User: The target is the UPF0102 protein CathTA2_2334 from Caldalkalibacillus: MSEWRKWLGSYGEKLVEKRYCAAGFELVERNFRCRTGEIDLIFKKGECLYFVEVRTKSSAAYGTAEESITLRKKATIQKVSQLFLLQRNMTEMHVQYDVVTVYIDTKQKQAWVRRYPHAF

The starting nanobody is: EVQVVESGGGLVQPGGSLRLSCAASGFSLSSGGRGIGWYRQAPGNQHERVAIITHSGSTNYPDSVKGRFTISRDNAKNTGYLQMNSLKSEDTAVYYCATINDFEGFNVPDYWGQGTQVTVSS

In silico complex, binder last:
Amino acid sequence: MSEWRKWLGSYGEKLVEKRYCAAGFELVERNFRCRTGEIDLIFKKGECLYFVEVRTKSSAAYGTAEESITLRKKATIQKVSQLFLLQRNMTEMHVQYDVVTVYIDTKQKQAWVRRYPHAF
Amino acid sequence: EVQVVESGGGLVQPGGSLRLSCAASGFSLSSGGRGIGWYRQAPGNQHERVAIITHSGSTNYPDSVKGRFTISRDNAKNTGYLQMNSLKSEDTAVYYCATINDFEGFNVPDYWGQGTQVTVSS
């Protein structure tokens, strides 16, 4: 993976974390990983855990149909999230799966965020 | 609560001028750590940033408006301004102001106004 793509991903995750924390969510874990995949960010608010997939795109992609994730990716996130719940003894909590897209315009040095709560 | 409200839009002939205002509340332009950005949207298009002034006073404009538009602020009135000169029909849009947060070298709009219509037409 190029250093630029690594930077974009890290930037997007940090920005999304800032937005969720400012909205009163508690960060539980970053980059939870197992053999079958990973979850970018995990938050808690009340009796609910929020498993968040962060996608970073160029600003030219804003408003395109490419904002949904594949069925395979959804299944992977759901499988990894069940392992997380089991490892942390949190299997009784309500769960929610969010997708958040970060758009970056490097020429104008701006970024913005679009949330899709309850994405799956 | 942070809020911004635009005013000053209207109908103007090509070559004319307008000054838009962005009245801020819930934060201070002089000490609040946020800047002001002006964006516009014509029907069927995405938002275009047309001016930014950072909390430190640095400004930036895209080529489409450079030399014609000037962003400024009045800290005593807690208000940002967009002076628009030499207006063209392609400047017709709804103009929005937004607060600007600087996050790791990028400007991130976070609180948006409701918009003010600017129409440049004979």
């Amino acid at each position: 993976m190029s250093e630029w793509r690594k930077w974009l991903g890290s930037y997007g995750e940090k920005l999304v974390e800032k937005r969720y924390c400012a909205a009163g969510f508690e960060l539980v874990e970053r980059n939870f990983r197992c053999r079958t995949g990973e979850i970018d960010l995990i938050f808690k608010k009340g009796e609910c855990l929020y498993f968040v997939e962060v996608r970073t795109k160029s600003s030219a992609a804003y408003g395109t149909a490419e904002e949904s994730i594949t069925l395979r990716k959804k299944a992977t996130i759901q499988k990894v999230s069940q392992l997380f719940l089991l490892q942390r003894n949190m299997t009784e909590m309500h769960v929610q799966y969010d997708v958040v897209t970060v758009y970056i315009d490097t020429k104008q040095k701006q970024a913005w965020v679009r949330r899709y709560p309850h994405a799956f | 609560e942070v809020q911004v409200v635009e005013s000053g839009g209207g109908l103007v002939q090509p070559g004319g001028s307008l000054r838009l205002s962005c009245a801020a509340s819930g934060f201070s332009l002089s000490s609040g750590g946020r800047g002001i950005g002006w964006y516009r949207q014509a029907p069927g298009n995405q938002h275009e940033r047309v001016a930014i002034i950072t909390h430190s006073g640095s400004t930036n404009y895209p080529d489409s408006v450079k030399g014609r538009f000037t962003i400024s602020r009045d800290n005593a009135k807690n208000t940002g301004y967009l002076q628009m000169n030499s207006l063209k029909s392609e400047d017709t849009a709804v103009y929005y102001c937004a607060t600007i947060n600087d996050f790791e070298g990028f400007n991130v709009p976070d609180y948006w106004g409701q918009g003010t219509q600017v129409t440049v037409s004979s």

Where do they meet?

Model: The binder's CDR3 loop lies between a target helix, spanning Trp7 to Arg19 at this site, and the target strands from Ile104 to Arg114. The nanobody framework adds contacts nearby. The structures are computed, and every verdict on binding is a prediction from the modeled interface, not a measurement. Numbering runs sequentially along each chain and follows no antibody scheme.

User: What does Asn107Val do in the binder's CDR3?

Model: Predicted affinity increases, and this variant becomes the current lead. Both residues pair their backbone with target Lys109 and Ala111, and binder Tyr39 now rests against target Gln110. Valine favors extended backbones, which may suit this pairing.

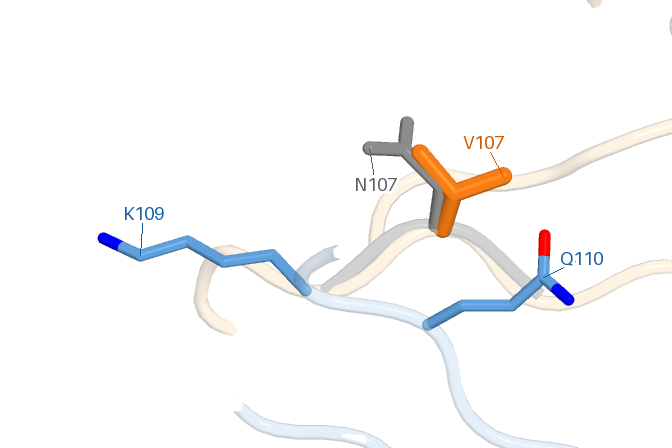
Asn107Val is shown with the old side chain in gray, the new one in orange, and target Lys109 and Gln110 in blue. These views use one predicted model apiece and draw its polar contacts as dashes; some don't hold up in repeat predictions, and the text doesn't count them.

User: And Val107His at the same position?

Model: Predicted affinity is about the same, so valine stays. Histidine keeps the backbone bonds to target Lys109 and Ala111, suggesting some freedom in the side chain.

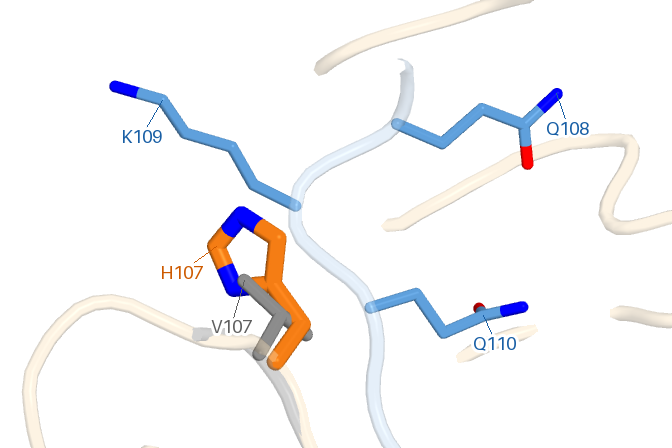
Val107His appears beside target Gln108, Lys109 and Gln110.

User: What about Pro109Glu, further along the loop?

Model: This variant is expected to be a far weaker binder. Proline lies against target Trp112, and its backbone accepts a hydrogen bond from target Arg19. With glutamate, the model cannot place the binder reliably. A charge may be poorly suited to that aromatic surface.

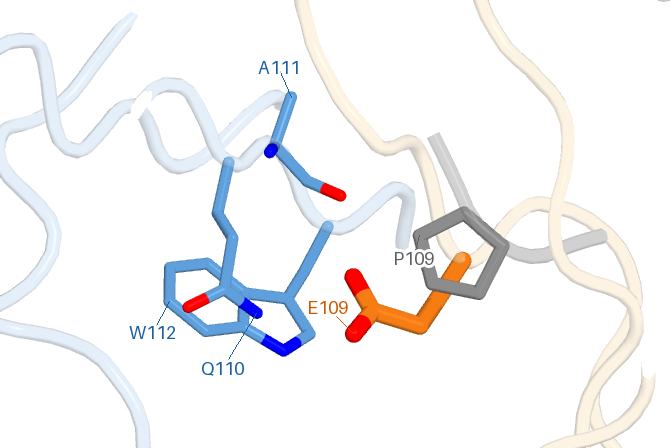
Pro109Glu is drawn with target Gln110, Ala111 and Trp112.

User: How does Asn101Tyr fare, near the start of CDR3?

Model: It is more likely to bind, by the model, and the swap joins Val107 in the current lead. Asparagine has no lasting contact, whereas tyrosine reaches target Leu15 and Lys18. Its ring probably covers the leucine and the lysine's hydrocarbon stem.

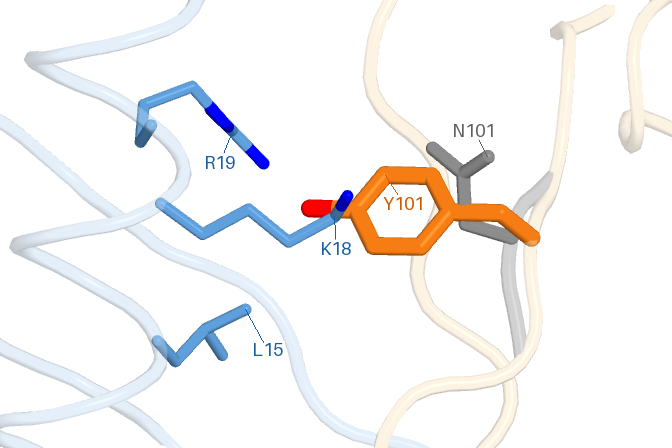
Asn101Tyr is shown near target Leu15, Lys18 and Arg19.

User: What happens with Gly105Tyr, in the middle of the loop?

Model: Predicted affinity decreases. Glycine only grazes target Lys109, while tyrosine meets target Trp7. The added contact may not repay the loss of glycine's backbone freedom.

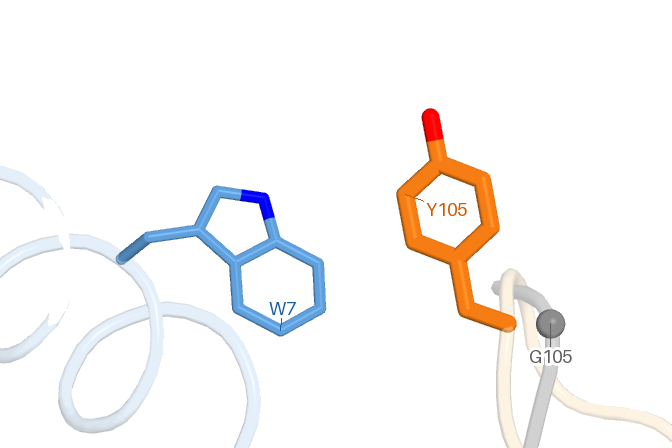
Gly105Tyr appears with target Trp7.

User: And its neighbor, with Phe106Gln?

Model: The model makes this variant much less likely to bind. Phenylalanine nestles among target Trp7, Tyr11, Ile104, Thr106, Lys109 and Gln110, bridging helix and strands. Glutamine yields no dependable binding arrangement, plausibly because a flexible polar chain cannot replace a ring in this largely nonpolar pocket.

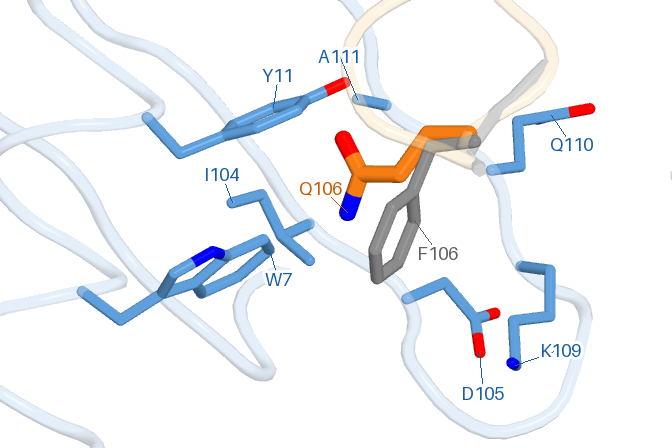
Phe106Gln is laid onto the earlier design's pose, among target residues including Trp7, Tyr11 and Ile104.

User: What does Phe103Tyr do in CDR3?

Model: A weaker binder is expected. Either ring lies along target Tyr11, Lys14, Leu15 and Lys18, with a backbone hydrogen bond to Tyr11, so the contacts do not explain the drop. One possibility is that the hydroxyl loses water without finding a partner.

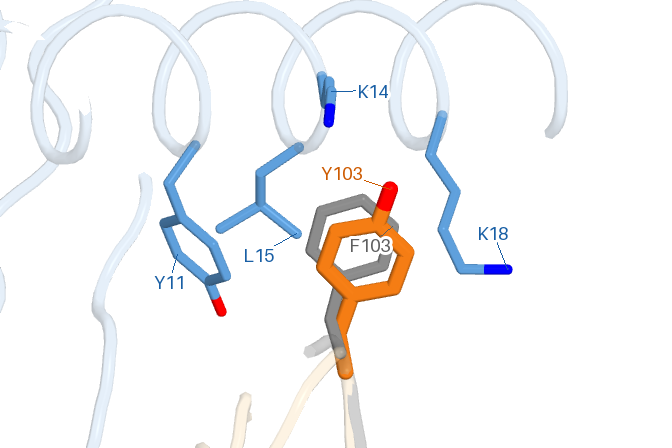
Phe103Tyr is drawn against target Tyr11, Lys14, Leu15 and Lys18.

User: How about Phe106His?

Model: Predicted affinity decreases. Histidine retains most of phenylalanine's neighbors but loses target Thr106. Its smaller, more polar ring probably fills the pocket less well.

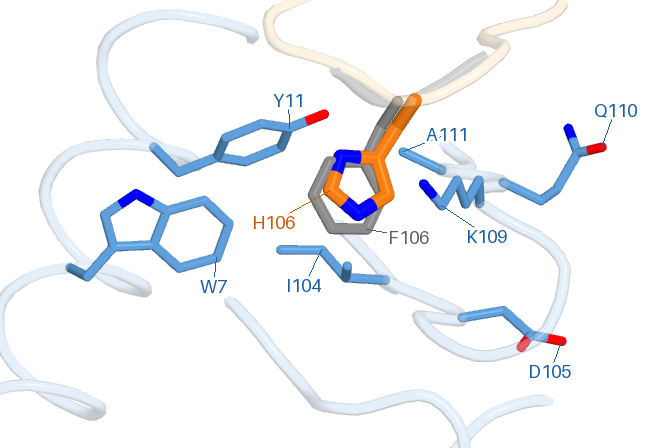
Phe106His appears among target residues including Trp7, Tyr11, Ile104 and Lys109.

User: And Phe106Thr?

Model: Here predicted affinity decreases sharply. Threonine hydrogen-bonds to target Tyr11 and touches Ala111, but gives up target Trp7, Ile104 and Thr106. Some contacts form elsewhere, yet binder Glu104 loses its salt bridge to target Lys14, and binder Pro109 its bond to target Arg19. Threonine seems too short to span the pocket.

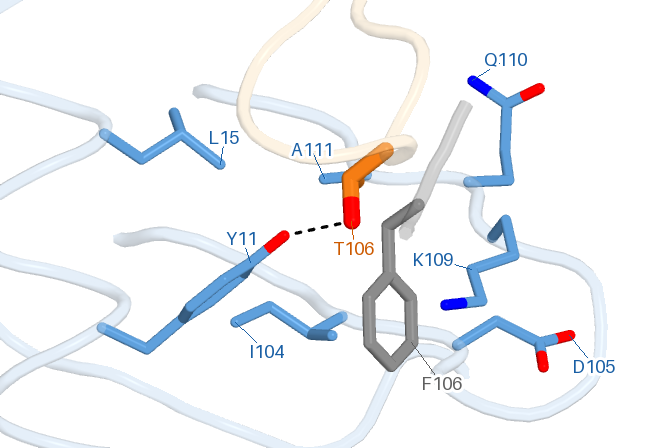
Phe106Thr is shown with target residues including Tyr11, Lys109, Gln110 and Ala111.

User: What comes of Val107Glu?

Model: It is less likely to bind, by the model. The backbone pairing survives, and glutamate adds a hydrogen bond to target Gln110. However, that glutamine loses its packing with binder Tyr39 and its hydrogen bond with binder Arg49, so the new bond may displace more useful framework contacts.

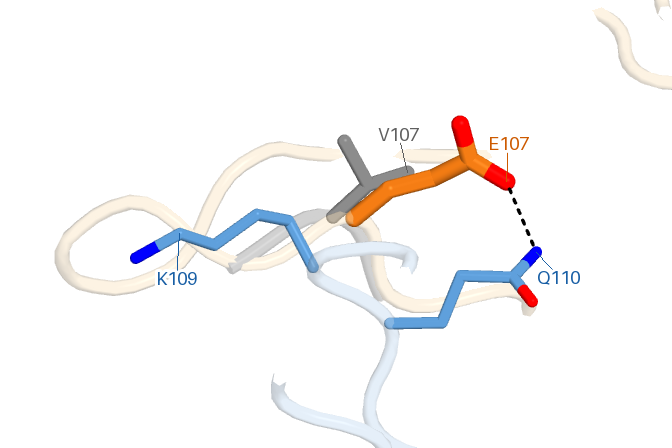
Val107Glu appears beside target Lys109 and Gln110.

User: How does Phe106Tyr compare?

Model: Predicted affinity is essentially unchanged, and the current lead keeps phenylalanine. Tyrosine touches the same target residues, including Thr106, which suggests that the pocket favors a six-membered aromatic ring and tolerates a hydroxyl.

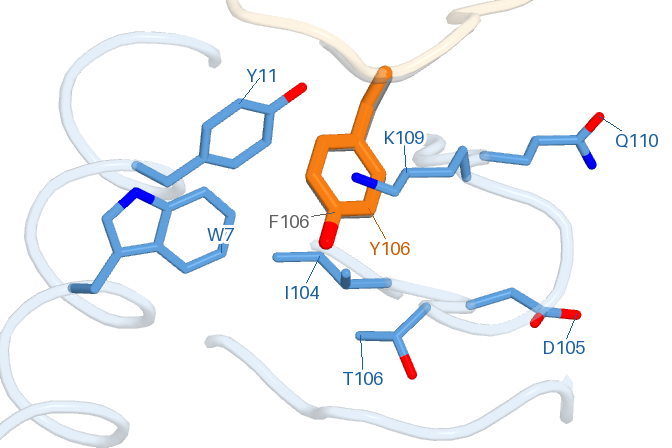
Phe106Tyr is drawn among target residues including Trp7, Tyr11, Ile104 and Thr106.

User: What about Gly105Lys?

Model: This swap is expected to give a weaker binder. Like glycine, lysine hardly meets target Lys109, so it may restrict the loop while offering nothing in return.

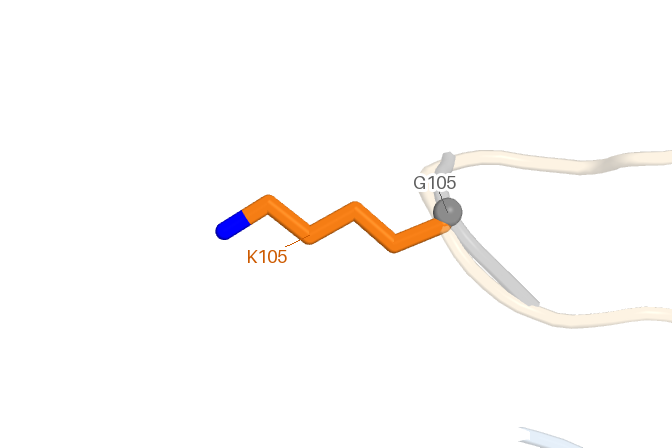
Gly105Lys is shown with no target residue close enough to draw.

User: What does Val108Phe do in CDR3?

Model: It causes a large decrease in predicted affinity. Valine fits against target Leu15 and Ala111. Phenylalanine also reaches target Arg19, but binder Tyr101 leaves target Leu15, and binder Pro109 loses its backbone bond to that arginine. The ring probably crowds its neighbors out of place.

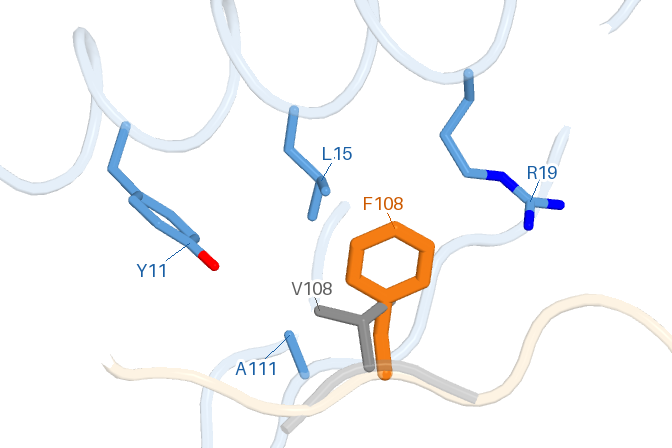
Val108Phe appears with target Tyr11, Leu15, Arg19 and Ala111.

User: And Gly105Trp?

Model: By the model, it is far less likely to bind. Tryptophan trades glycine's faint contact with target Lys109 for one with target Trp7, while the bond from binder Pro109 to target Arg19 disappears. Taken with tyrosine and lysine, this suggests that the loop's shape depends on a very small or flexible residue here.

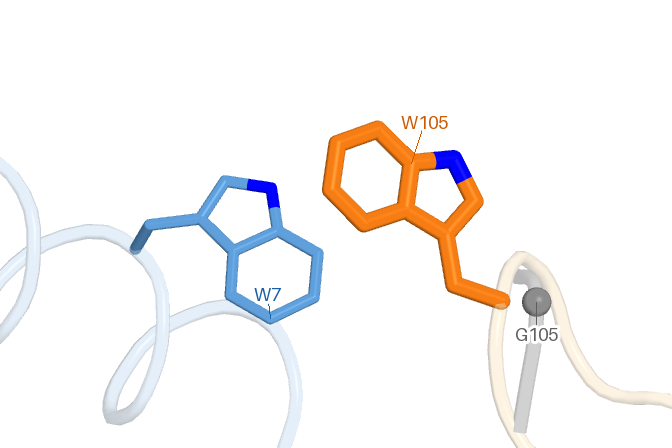
Gly105Trp is drawn next to target Trp7.

User: What happens with Pro109Leu?

Model: The variant is expected to be a stronger binder and becomes the current lead. Leucine keeps the contact with target Trp112, adds target Gln110, and replaces the bond to target Arg19 with backbone pairing to target Ala111 and Val113. The binder also shifts: its Tyr39 moves from target Gln110 to Trp112, and its His47 meets that tryptophan and bonds to target Gln108 as its Arg49 lets go.

Unlike proline, leucine has a backbone NH to donate, which may extend the strand pairing. Glutamate has one too, so the nonpolar side chain probably matters as well.

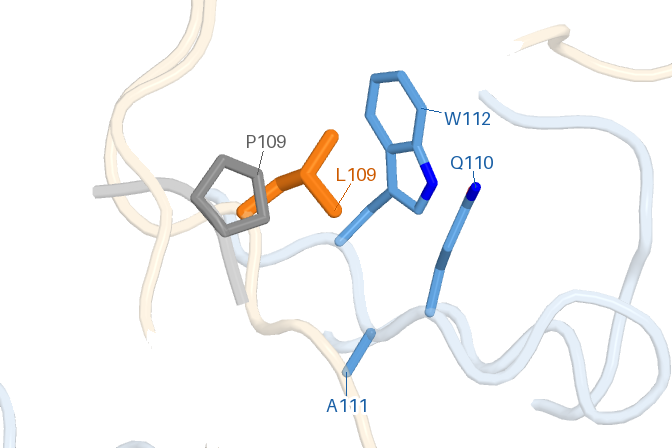
Pro109Leu is shown beside target Gln110, Ala111 and Trp112.

User: How does Asp110Tyr fare, at the adjacent CDR3 position?

Model: Predicted affinity decreases. Aspartate holds target Arg19 through a salt bridge and a backbone hydrogen bond. Tyrosine instead lies against target Leu15, Arg19 and Val113 and bonds to the Leu15 backbone. Despite new packing elsewhere, binder Trp112 loses hydrogen bonds to target Val113 and Arg114, as does binder His47 to target Gln108. The extra packing apparently cannot replace these polar links.

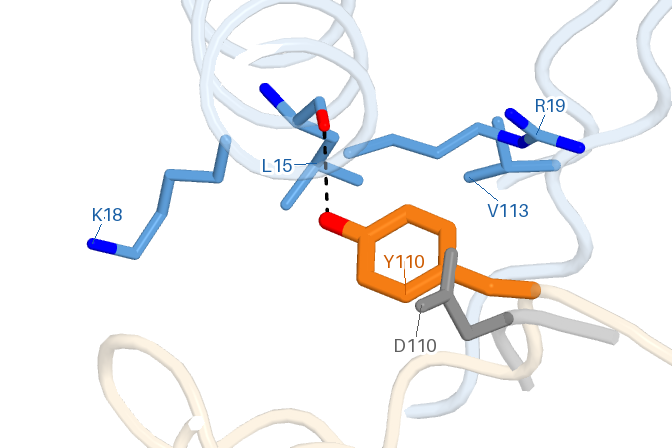
Asp110Tyr appears with target Leu15, Lys18, Arg19 and Val113.

User: Which design ranks highest overall?

Model: The one carrying Asn101Tyr, Asn107Val and Pro109Leu. Its interface is modeled with confidence, and it is expected to be a far stronger binder than the start.

Its sequence is: EVQVVESGGGLVQPGGSLRLSCAASGFSLSSGGRGIGWYRQAPGNQHERVAIITHSGSTNYPDSVKGRFTISRDNAKNTGYLQMNSLKSEDTAVYYCATIYDFEGFVVLDYWGQGTQVTVSS

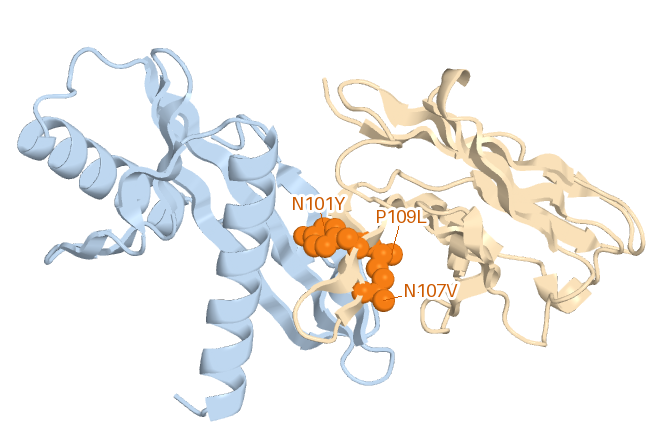
The whole final complex is shown with the target in pale blue, the binder in pale orange, and the side chains changed from the start as orange spheres.

User: What does this target want from a binder?

Model: The predictions favor a CDR3 that covers the target helix with aromatic rings while pairing its backbone with the target strand from Lys109 to Val113. On the binder, that means Tyr101 and Phe103 along the helix, and phenylalanine or tyrosine at 106 in the pocket beside it. Valine or histidine suits 107, compact valine suits 108, and leucine at 109 offers both a nonpolar side chain and a backbone able to pair. Binder Glu104 and Asp110 supply negative charges for target Lys14 and Arg19, while the framework's Tyr39, His47 and Trp112 gather around the target's own Trp112.

The predictions disfavor replacing binder Gly105 with a large residue, adding a hydroxyl at 103, or putting smaller polar side chains at 106. They also argue against glutamate at 107 or 109, a bulky ring at 108, and trading the salt bridge at 110 for aromatic packing.